Client: The target is a Toprim domain-containing protein from Desulfitibacter.

Target sequence: MKKILVAVDGSDAAQKAAERALELAKALSAKITVISVAVPAPAPIHWSGTHFYYDELLERQKKQAKDLLESYKSFYEKENIQIEMIAKEGDPAEEICQAANSGDYYMVIMGSKGLTGIKRALIGSVANYVVQSCKSPVLVVK

Starting nanobody: DVQLVESGGGLVQPGGSLRLSCAASESIDRVIQLAWYRQGPGEQRELVAVILLSGATNYADSVKGRFTISRDNAKNMVYLLMSNLRPEDTAVYYCNRYGGTPWGQGTQVTVSS

Predicted structure:
Amino acid sequence: MKKILVAVDGSDAAQKAAERALELAKALSAKITVISVAVPAPAPIHWSGTHFYYDELLERQKKQAKDLLESYKSFYEKENIQIEMIAKEGDPAEEICQAANSGDYYMVIMGSKGLTGIKRALIGSVANYVVQSCKSPVLVVK
Amino acid sequence: DVQLVESGGGLVQPGGSLRLSCAASESIDRVIQLAWYRQGPGEQRELVAVILLSGATNYADSVKGRFTISRDNAKNMVYLLMSNLRPEDTAVYYCNRYGGTPWGQGTQVTVSS
């Protein structure tokens, strides 16, 4: 059974990527693995009163990532697609490529832009890096 | 593609309530995240509330406990129930898919004594 890796961040672009991946999964009788990469807030270089809020922020980010993946799970399960979910923390471009290269994926599907919403660029920095660096075929959905 | 039209704004006294509506031109059954944003005079547009397909919600700290986002997928509607309104809630409110474009005209909420 073919496996498709779909990288998502909850944005509209990721929504379009998830929809295209659904169409392909049906056509190929493939299963879907959804990967979400949370970018942790930088640790305070400088001590003290912000450490408590930093830990709370990290836990909030983990919960938001879990809720997001649950929504994508619901999206695919309503369409009877077999789904796996991967939650990672770190640099999105690196984590997506590591997941793609360590698994035996038929292709990687992602949106052209993420949450940063670069108004002028045609392709966001994460998608551009993944296209250049991943060994699996990459489909960027606009 | 999907058009989102905001309504329900108006003039209200501090402490009052309003319910904003957002009508989608197409089905929202598969839309992962829907959001309300607002933009005050001379300010940048800011995220107010998010609702996911799973039903999970998230709110800006400034509105927690006062605002409630909901979605009715059968009616293709997103709502924002605003309670205990304050003058600083005065803004044009926008509904959109999270991170989406383009923006609608929005609906004006004015909180004034």

Consultant: Every structure here is computed, and every verdict on binding comes from those models rather than from measurement.

Client: Numbering sequentially along each chain, the first round is Y98→G in the nanobody's CDR3. The tyrosine rests against target L115 and makes a backbone-to-backbone hydrogen bond with D12. What happens?

Consultant: The replacement is predicted to be helpful, and this design becomes the incumbent. Glycine gives up L115 but keeps the bond to D12, which needs no side chain. Its flexibility may let the loop settle more comfortably.

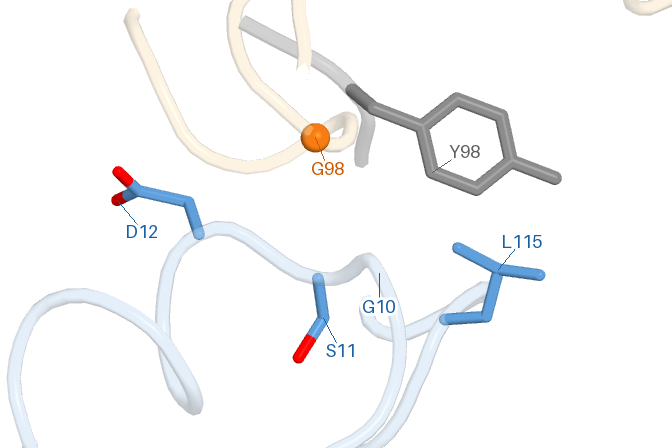
Y98→G near target G10, S11, D12 and L115, with the old side chain gray, the new one orange and target residues blue. Dashes in these pictures mark polar contacts in a single prediction; the text follows the consensus of the predictions, so the two can differ.

Client: What about D29→E with V31→N in CDR1? The old residues only graze target K78 and Q15, respectively.

Consultant: That is a large predicted loss, with no reliable docking. Such faint contacts don't explain it, though either replacement might disturb the loop's shape.

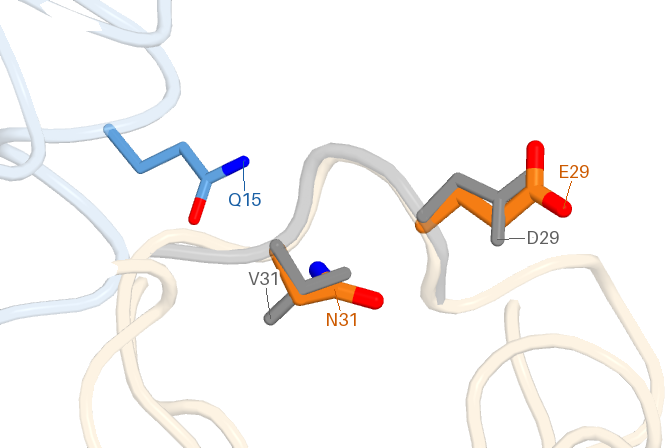
D29→E and V31→N near target Q15, overlaid on the earlier pose.

Client: Next come I32→L in CDR1 and L53→Q in CDR2. The isoleucine nestles among target Q15, S71, Y72 and F75, with a backbone bond to Q15, and the leucine also meets F75.

Consultant: This is a much poorer predicted binder, and it finds no dependable position. Both replacements alter the nonpolar packing around the target's F75, one in shape and one in polarity, so either could be responsible.

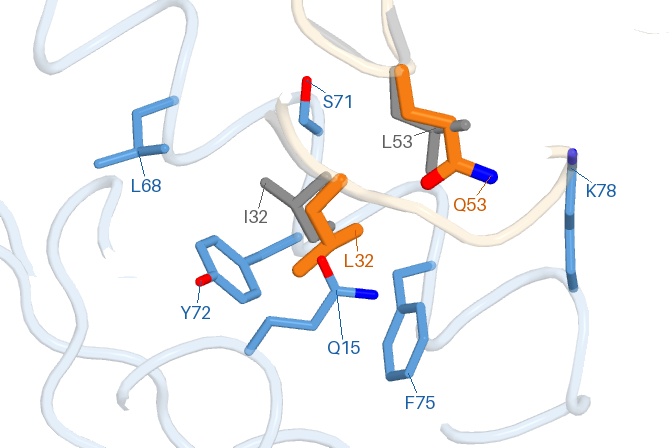
I32→L and L53→Q near target Q15, S71, Y72 and F75, overlaid on the earlier pose.

Client: And L52→S with L53→R? The first leucine lies against target D67 and L68, the second against F75.

Consultant: The pair is predicted to be very harmful, leaving the binding mode uncertain. Trading two leucines for a small polar residue and a charged one probably strips CDR2 of its hydrophobic grip on the target helix.

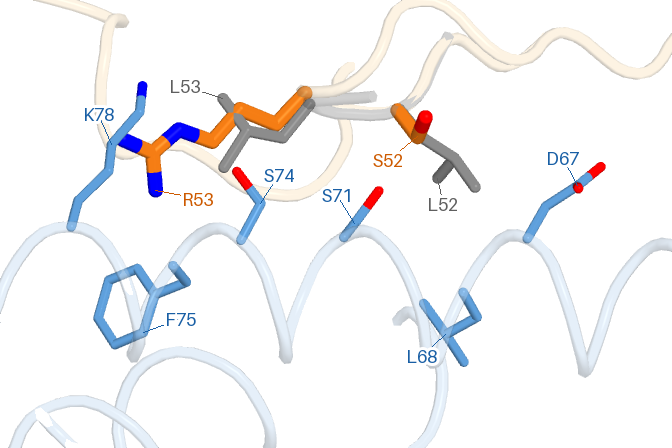
L52→S and L53→R near target D67, L68 and F75, overlaid on the earlier pose.

Client: How does R30→F fare in CDR1? The arginine touches target F75, forms a salt bridge with E79 and bonds to Q15 through its backbone.

Consultant: It is predicted to bind far more weakly, with no convincing complex. Phenylalanine is nonpolar enough for the target's F75 but cannot pair with E79, which suggests that the charge matters.

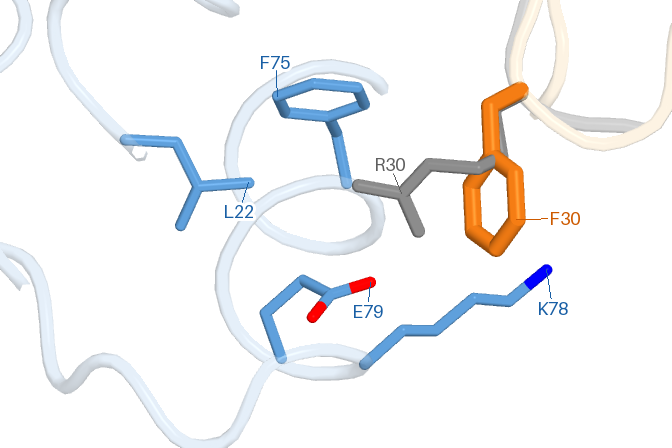
R30→F near target L22, F75, K78 and E79, overlaid on the earlier pose.

Client: Suppose we combine A56→G in CDR2 with G98→S. The alanine sits against target D67, and the glycine holds the backbone bond to D12.

Consultant: The result is a predicted loss. The nanobody's G56 hardly reaches D67, and its S98 bonds to the target's G10 backbone in place of D12. Nanobody S54 gains contacts with target D67 and E70, while Q33 and R97 lose some packing. Either replacement may be at fault.

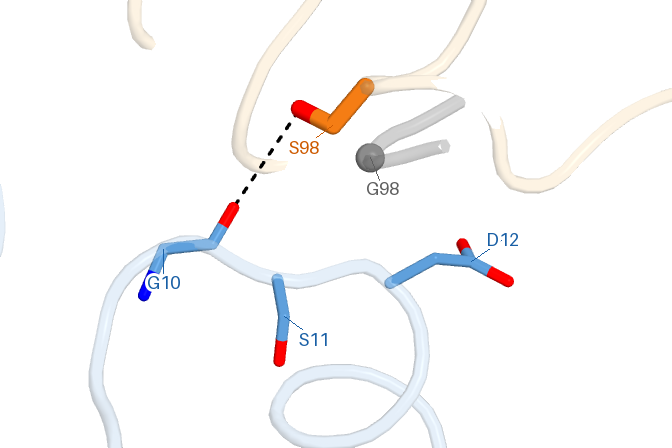
G98→S beside target G10, S11 and D12.

Client: What does A56→H do, given the alanine's contact with target D67?

Consultant: It makes a poorer predicted binder. Histidine still touches D67, so the contacts offer no clear reason; the ring may simply be an awkward fit.

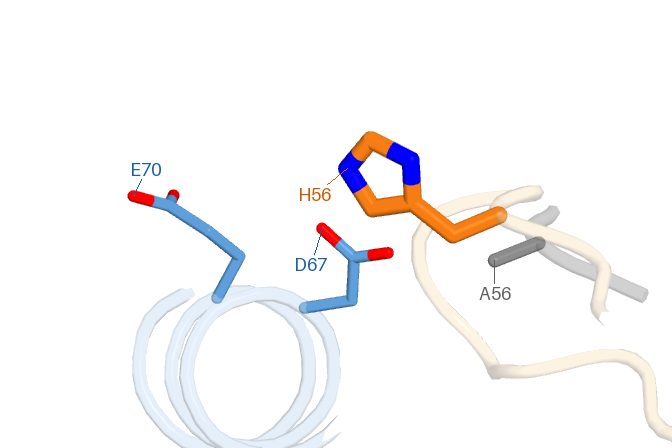
A56→H beside target D67 and E70.

Client: Now take V31→Y with S54→T. The valine brushes target Q15, and the CDR2 serine bonds to S71 through both backbone and side chain.

Consultant: Together they are a predicted gain and give us a new incumbent. The tyrosine still only brushes Q15, while threonine trades the hydrogen bonds for packing against target E70 and S71. Nanobody I32 and L52 also gain contacts with S71, although R30 loses its bond to Q15. Threonine's extra methyl may improve the fit, but neither replacement can be credited alone.

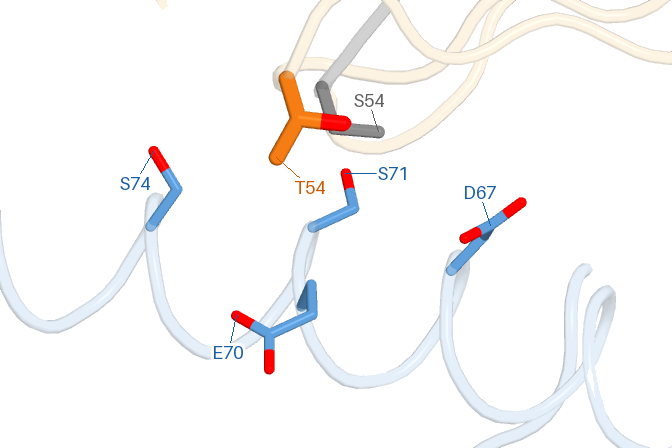
S54→T beside target D67, E70, S71 and S74.

Client: How about Y31→I with I32→L? The tyrosine skims target Q15. The isoleucine fills the space among Q15, S71, Y72 and F75, with backbone bonds to Q15 and S71.

Consultant: This design is predicted to bind much more weakly. The nanobody's I31 stays peripheral, and its L32 keeps the same neighbors but loses the bond to Q15. Its L52 also comes away from target L68. Leucine's different branching may shift the fit, though this round cannot separate the two replacements.

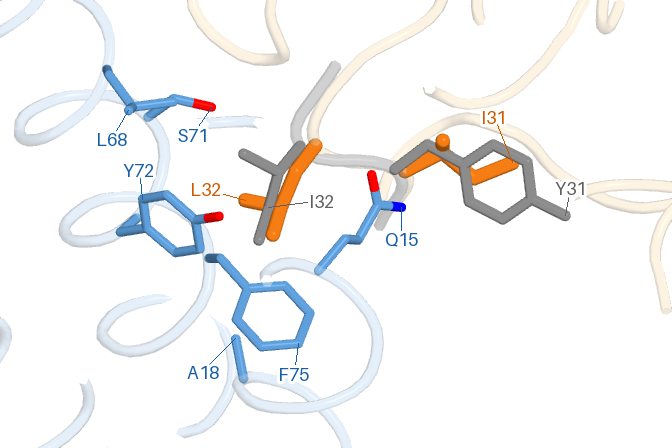
Y31→I and I32→L near target Q15, S71, Y72 and F75.

Client: Consider R30→T with Y31→R. The arginine meets target F75 and E79 and lies near the like-charged K26, while the tyrosine hardly touches Q15.

Consultant: The predicted loss is large, and the nanobody docks differently. Its T30 now meets target G114 and T116, and its R31 touches A93 and V126 and forms a salt bridge with D91. Moving the charge along by one residue apparently does not preserve the original anchor.

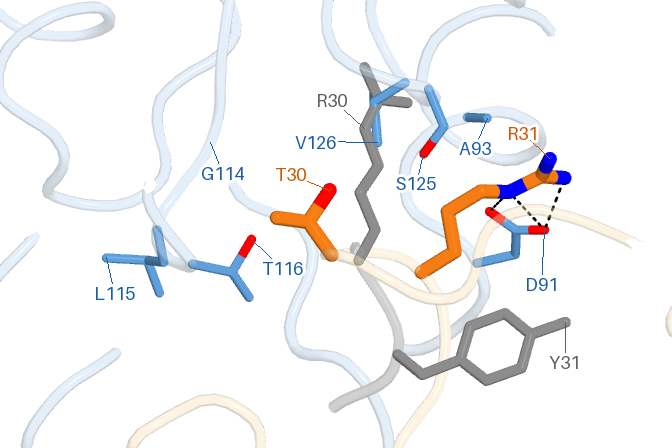
R30→T and Y31→R near target D91, A93, G114, T116 and V126, with the old binder overlaid on the new pose.

Client: What of Q33→Y in CDR1 with R97→H in CDR3? The glutamine touches target G10 and bonds to its backbone. The arginine lies along Q15 and forms salt bridges with D12 and E19.

Consultant: They are predicted to be strongly harmful, and no trustworthy pose emerges. Histidine is shorter than arginine and mostly neutral, so it is unlikely to span both acids. Tyrosine may also crowd the target's G10 loop.

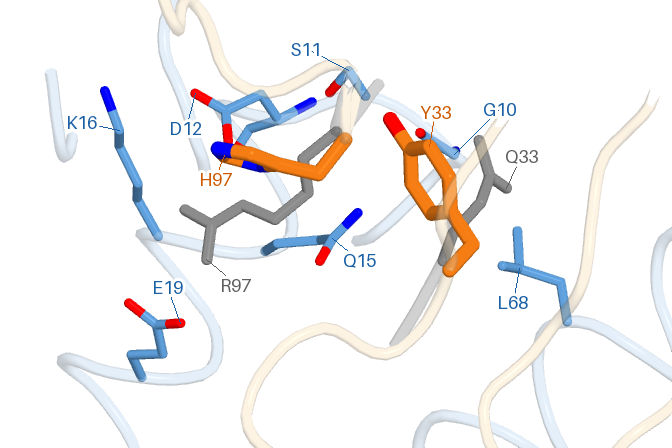
Q33→Y and R97→H near target G10, D12, Q15 and E19, overlaid on the earlier pose.

Client: Then there is I32→V with L53→F. The isoleucine occupies its niche by target Q15, S71, Y72 and F75. The leucine covers S74 and F75, with a backbone bond to S71.

Consultant: That gives a far poorer predicted binder with no settled placement. Both residues remain hydrophobic, so shape is the likely problem: valine may leave a gap, or phenylalanine may take too much room.

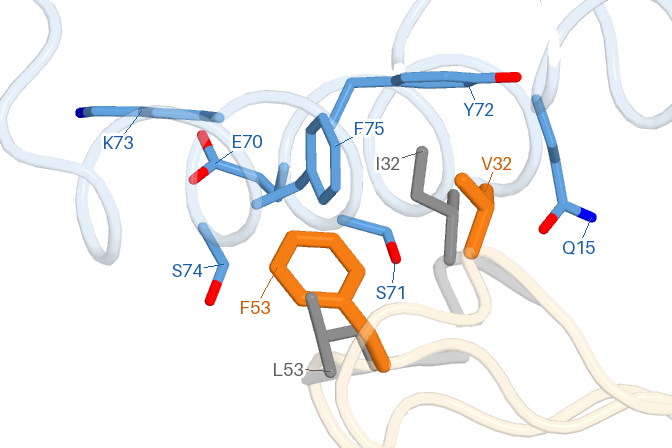
I32→V and L53→F near target Q15, S71, Y72, S74 and F75, overlaid on the earlier pose.

Client: What happens with T101→V in CDR3, where the threonine just grazes target D12?

Consultant: It is predicted to be harmless but brings no clear gain, so the incumbent stays. Valine is similar in size and equally peripheral. Elsewhere, nanobody R30 regains its bond to target Q15, while R97 loses its salt bridge with E19.

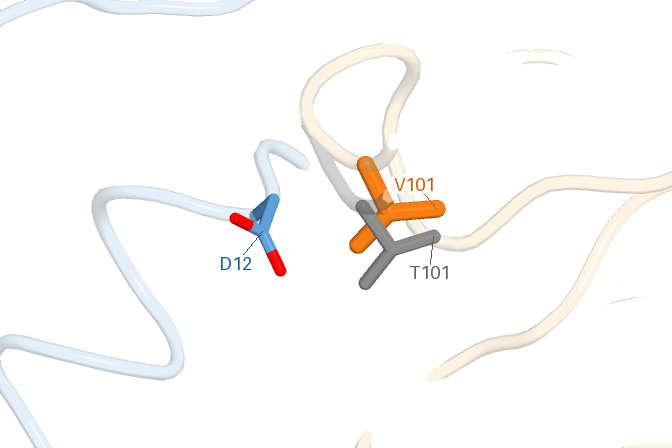
T101→V beside target D12.

Client: And I32→Y, replacing the isoleucine enclosed by target Q15, S71, Y72 and F75?

Consultant: Predicted binding is far weaker, and the docking becomes unreliable. This replacement comes alone, so the cost belongs to position 32. The niche between the target's helices is probably too tight for a tyrosine ring.

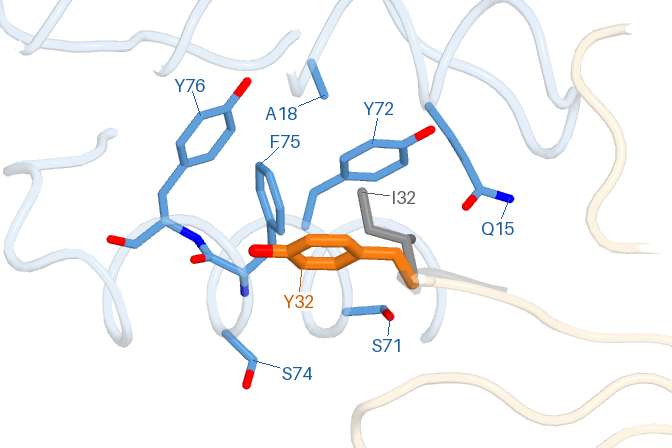
I32→Y near target Q15, S71, Y72 and F75, overlaid on the earlier pose.

Client: How does L53→H compare? The leucine rests on target S74 and F75 and bonds to S71 through its backbone.

Consultant: It is a large predicted loss. Histidine hydrogen-bonds to S71 and touches F75, but no longer covers S74, and nanobody I32 loses its bond to S71. A polar ring seems a poor substitute for leucine's nonpolar surface.

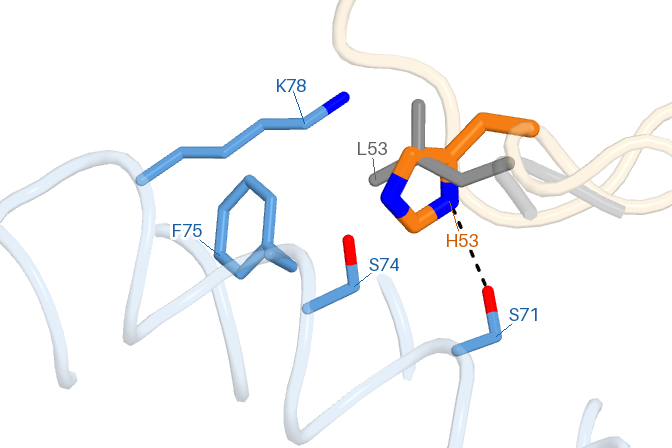
L53→H beside target S71, S74, F75 and K78.

Client: What about Y31→I by itself, where the tyrosine only skims target Q15?

Consultant: This design is predicted to bind more tightly and becomes the incumbent. Isoleucine also just skims Q15, so the benefit is probably indirect, perhaps through the loop's shape. Nanobody R30 regains its bond to Q15 and no longer sits close to target K26. Nanobody T54 now hydrogen-bonds to target S71, while I32 and L52 give up some contact with it. This also points to I32→L as the harmful partner when the two came together.

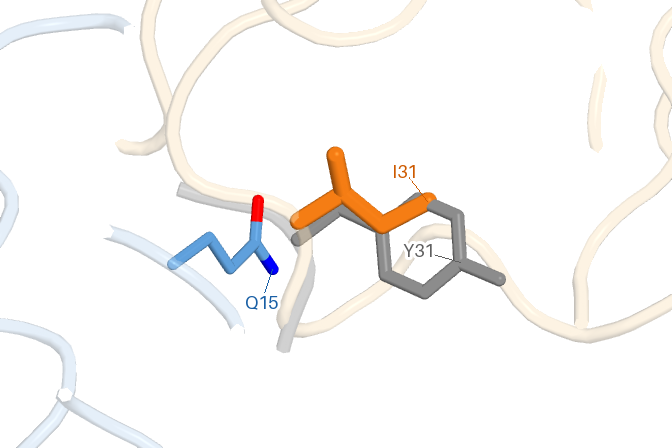
Y31→I beside target Q15.

Client: Take R30→L with L53→N. The arginine engages target Q15, F75 and E79, and the leucine engages S71, S74 and F75.

Consultant: The combination is predicted to be very harmful, with no credible binding mode. It removes both the charge facing the target's E79 and a hydrophobic partner for F75, and either might be enough.

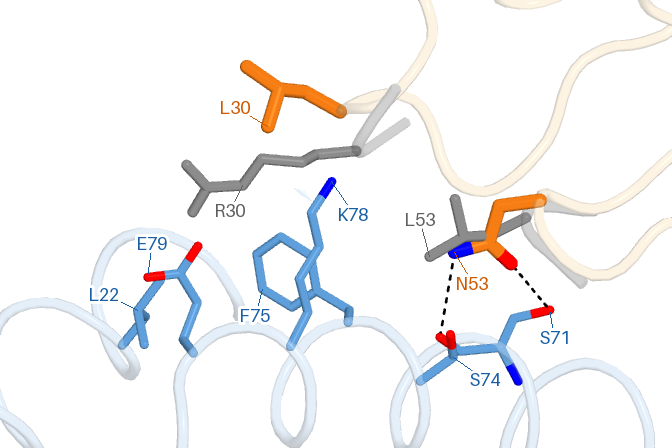
R30→L and L53→N near target S71, S74, F75 and E79.

Client: And R30→H with I32→F? The arginine pairs with target E79 and touches F75, the isoleucine sits among Q15, S71, Y72 and F75, and both backbones bond to Q15.

Consultant: This is a much poorer predicted binder, and its placement is uncertain. Histidine probably cannot sustain the salt bridge, and phenylalanine may overfill the niche, as tyrosine appeared to.

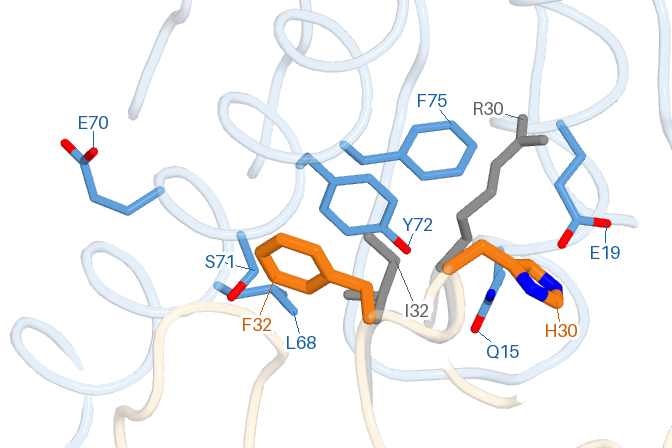
R30→H and I32→F near target Q15, S71, Y72 and F75, overlaid on the earlier pose.

Client: Which design comes out best?

Consultant: The one carrying V31→I, S54→T and Y98→G. It is a far better predicted binder than the starting nanobody, with a confidently modelled interface.

Final sequence: DVQLVESGGGLVQPGGSLRLSCAASESIDRIIQLAWYRQGPGEQRELVAVILLTGATNYADSVKGRFTISRDNAKNMVYLLMSNLRPEDTAVYYCNRGGGTPWGQGTQVTVSS

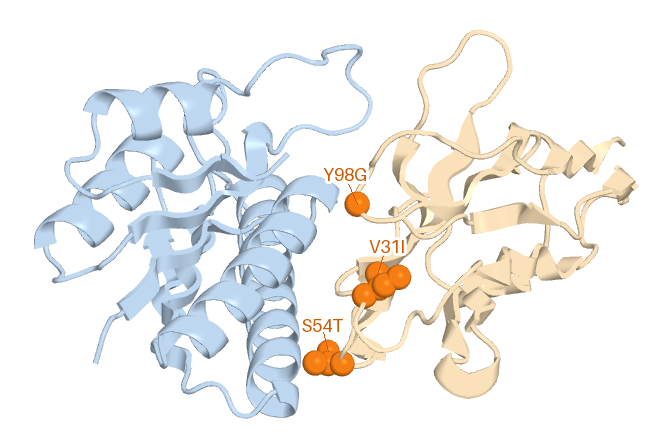
The final complex, with the target pale blue, the binder pale orange and side chains that differ from the start as orange spheres.

Client: So what does this target want from a binder?

Consultant: The predictions favor closely fitted aliphatic side chains along the target helix that carries L68, S71 and F75. Nanobody I32 and L53 form that core, supported by L52. Around it, they favor arginines at nanobody positions 30 and 97, facing target E79 and the D12 and E19 pair, with glutamine at 33 bonding to target G10. The evidence for positions 33, 52 and 97 comes only from paired replacements.

At the nanobody's edges, they favor isoleucine at 31, alanine at 56 and glycine at 98, where the backbone makes the bond. Threonine suits 54, though it is never tested alone. They disfavor rings or altered branching at 32, polar residues at 53 and loss of the charge at 30, as well as assuming that a residue with little direct contact cannot matter.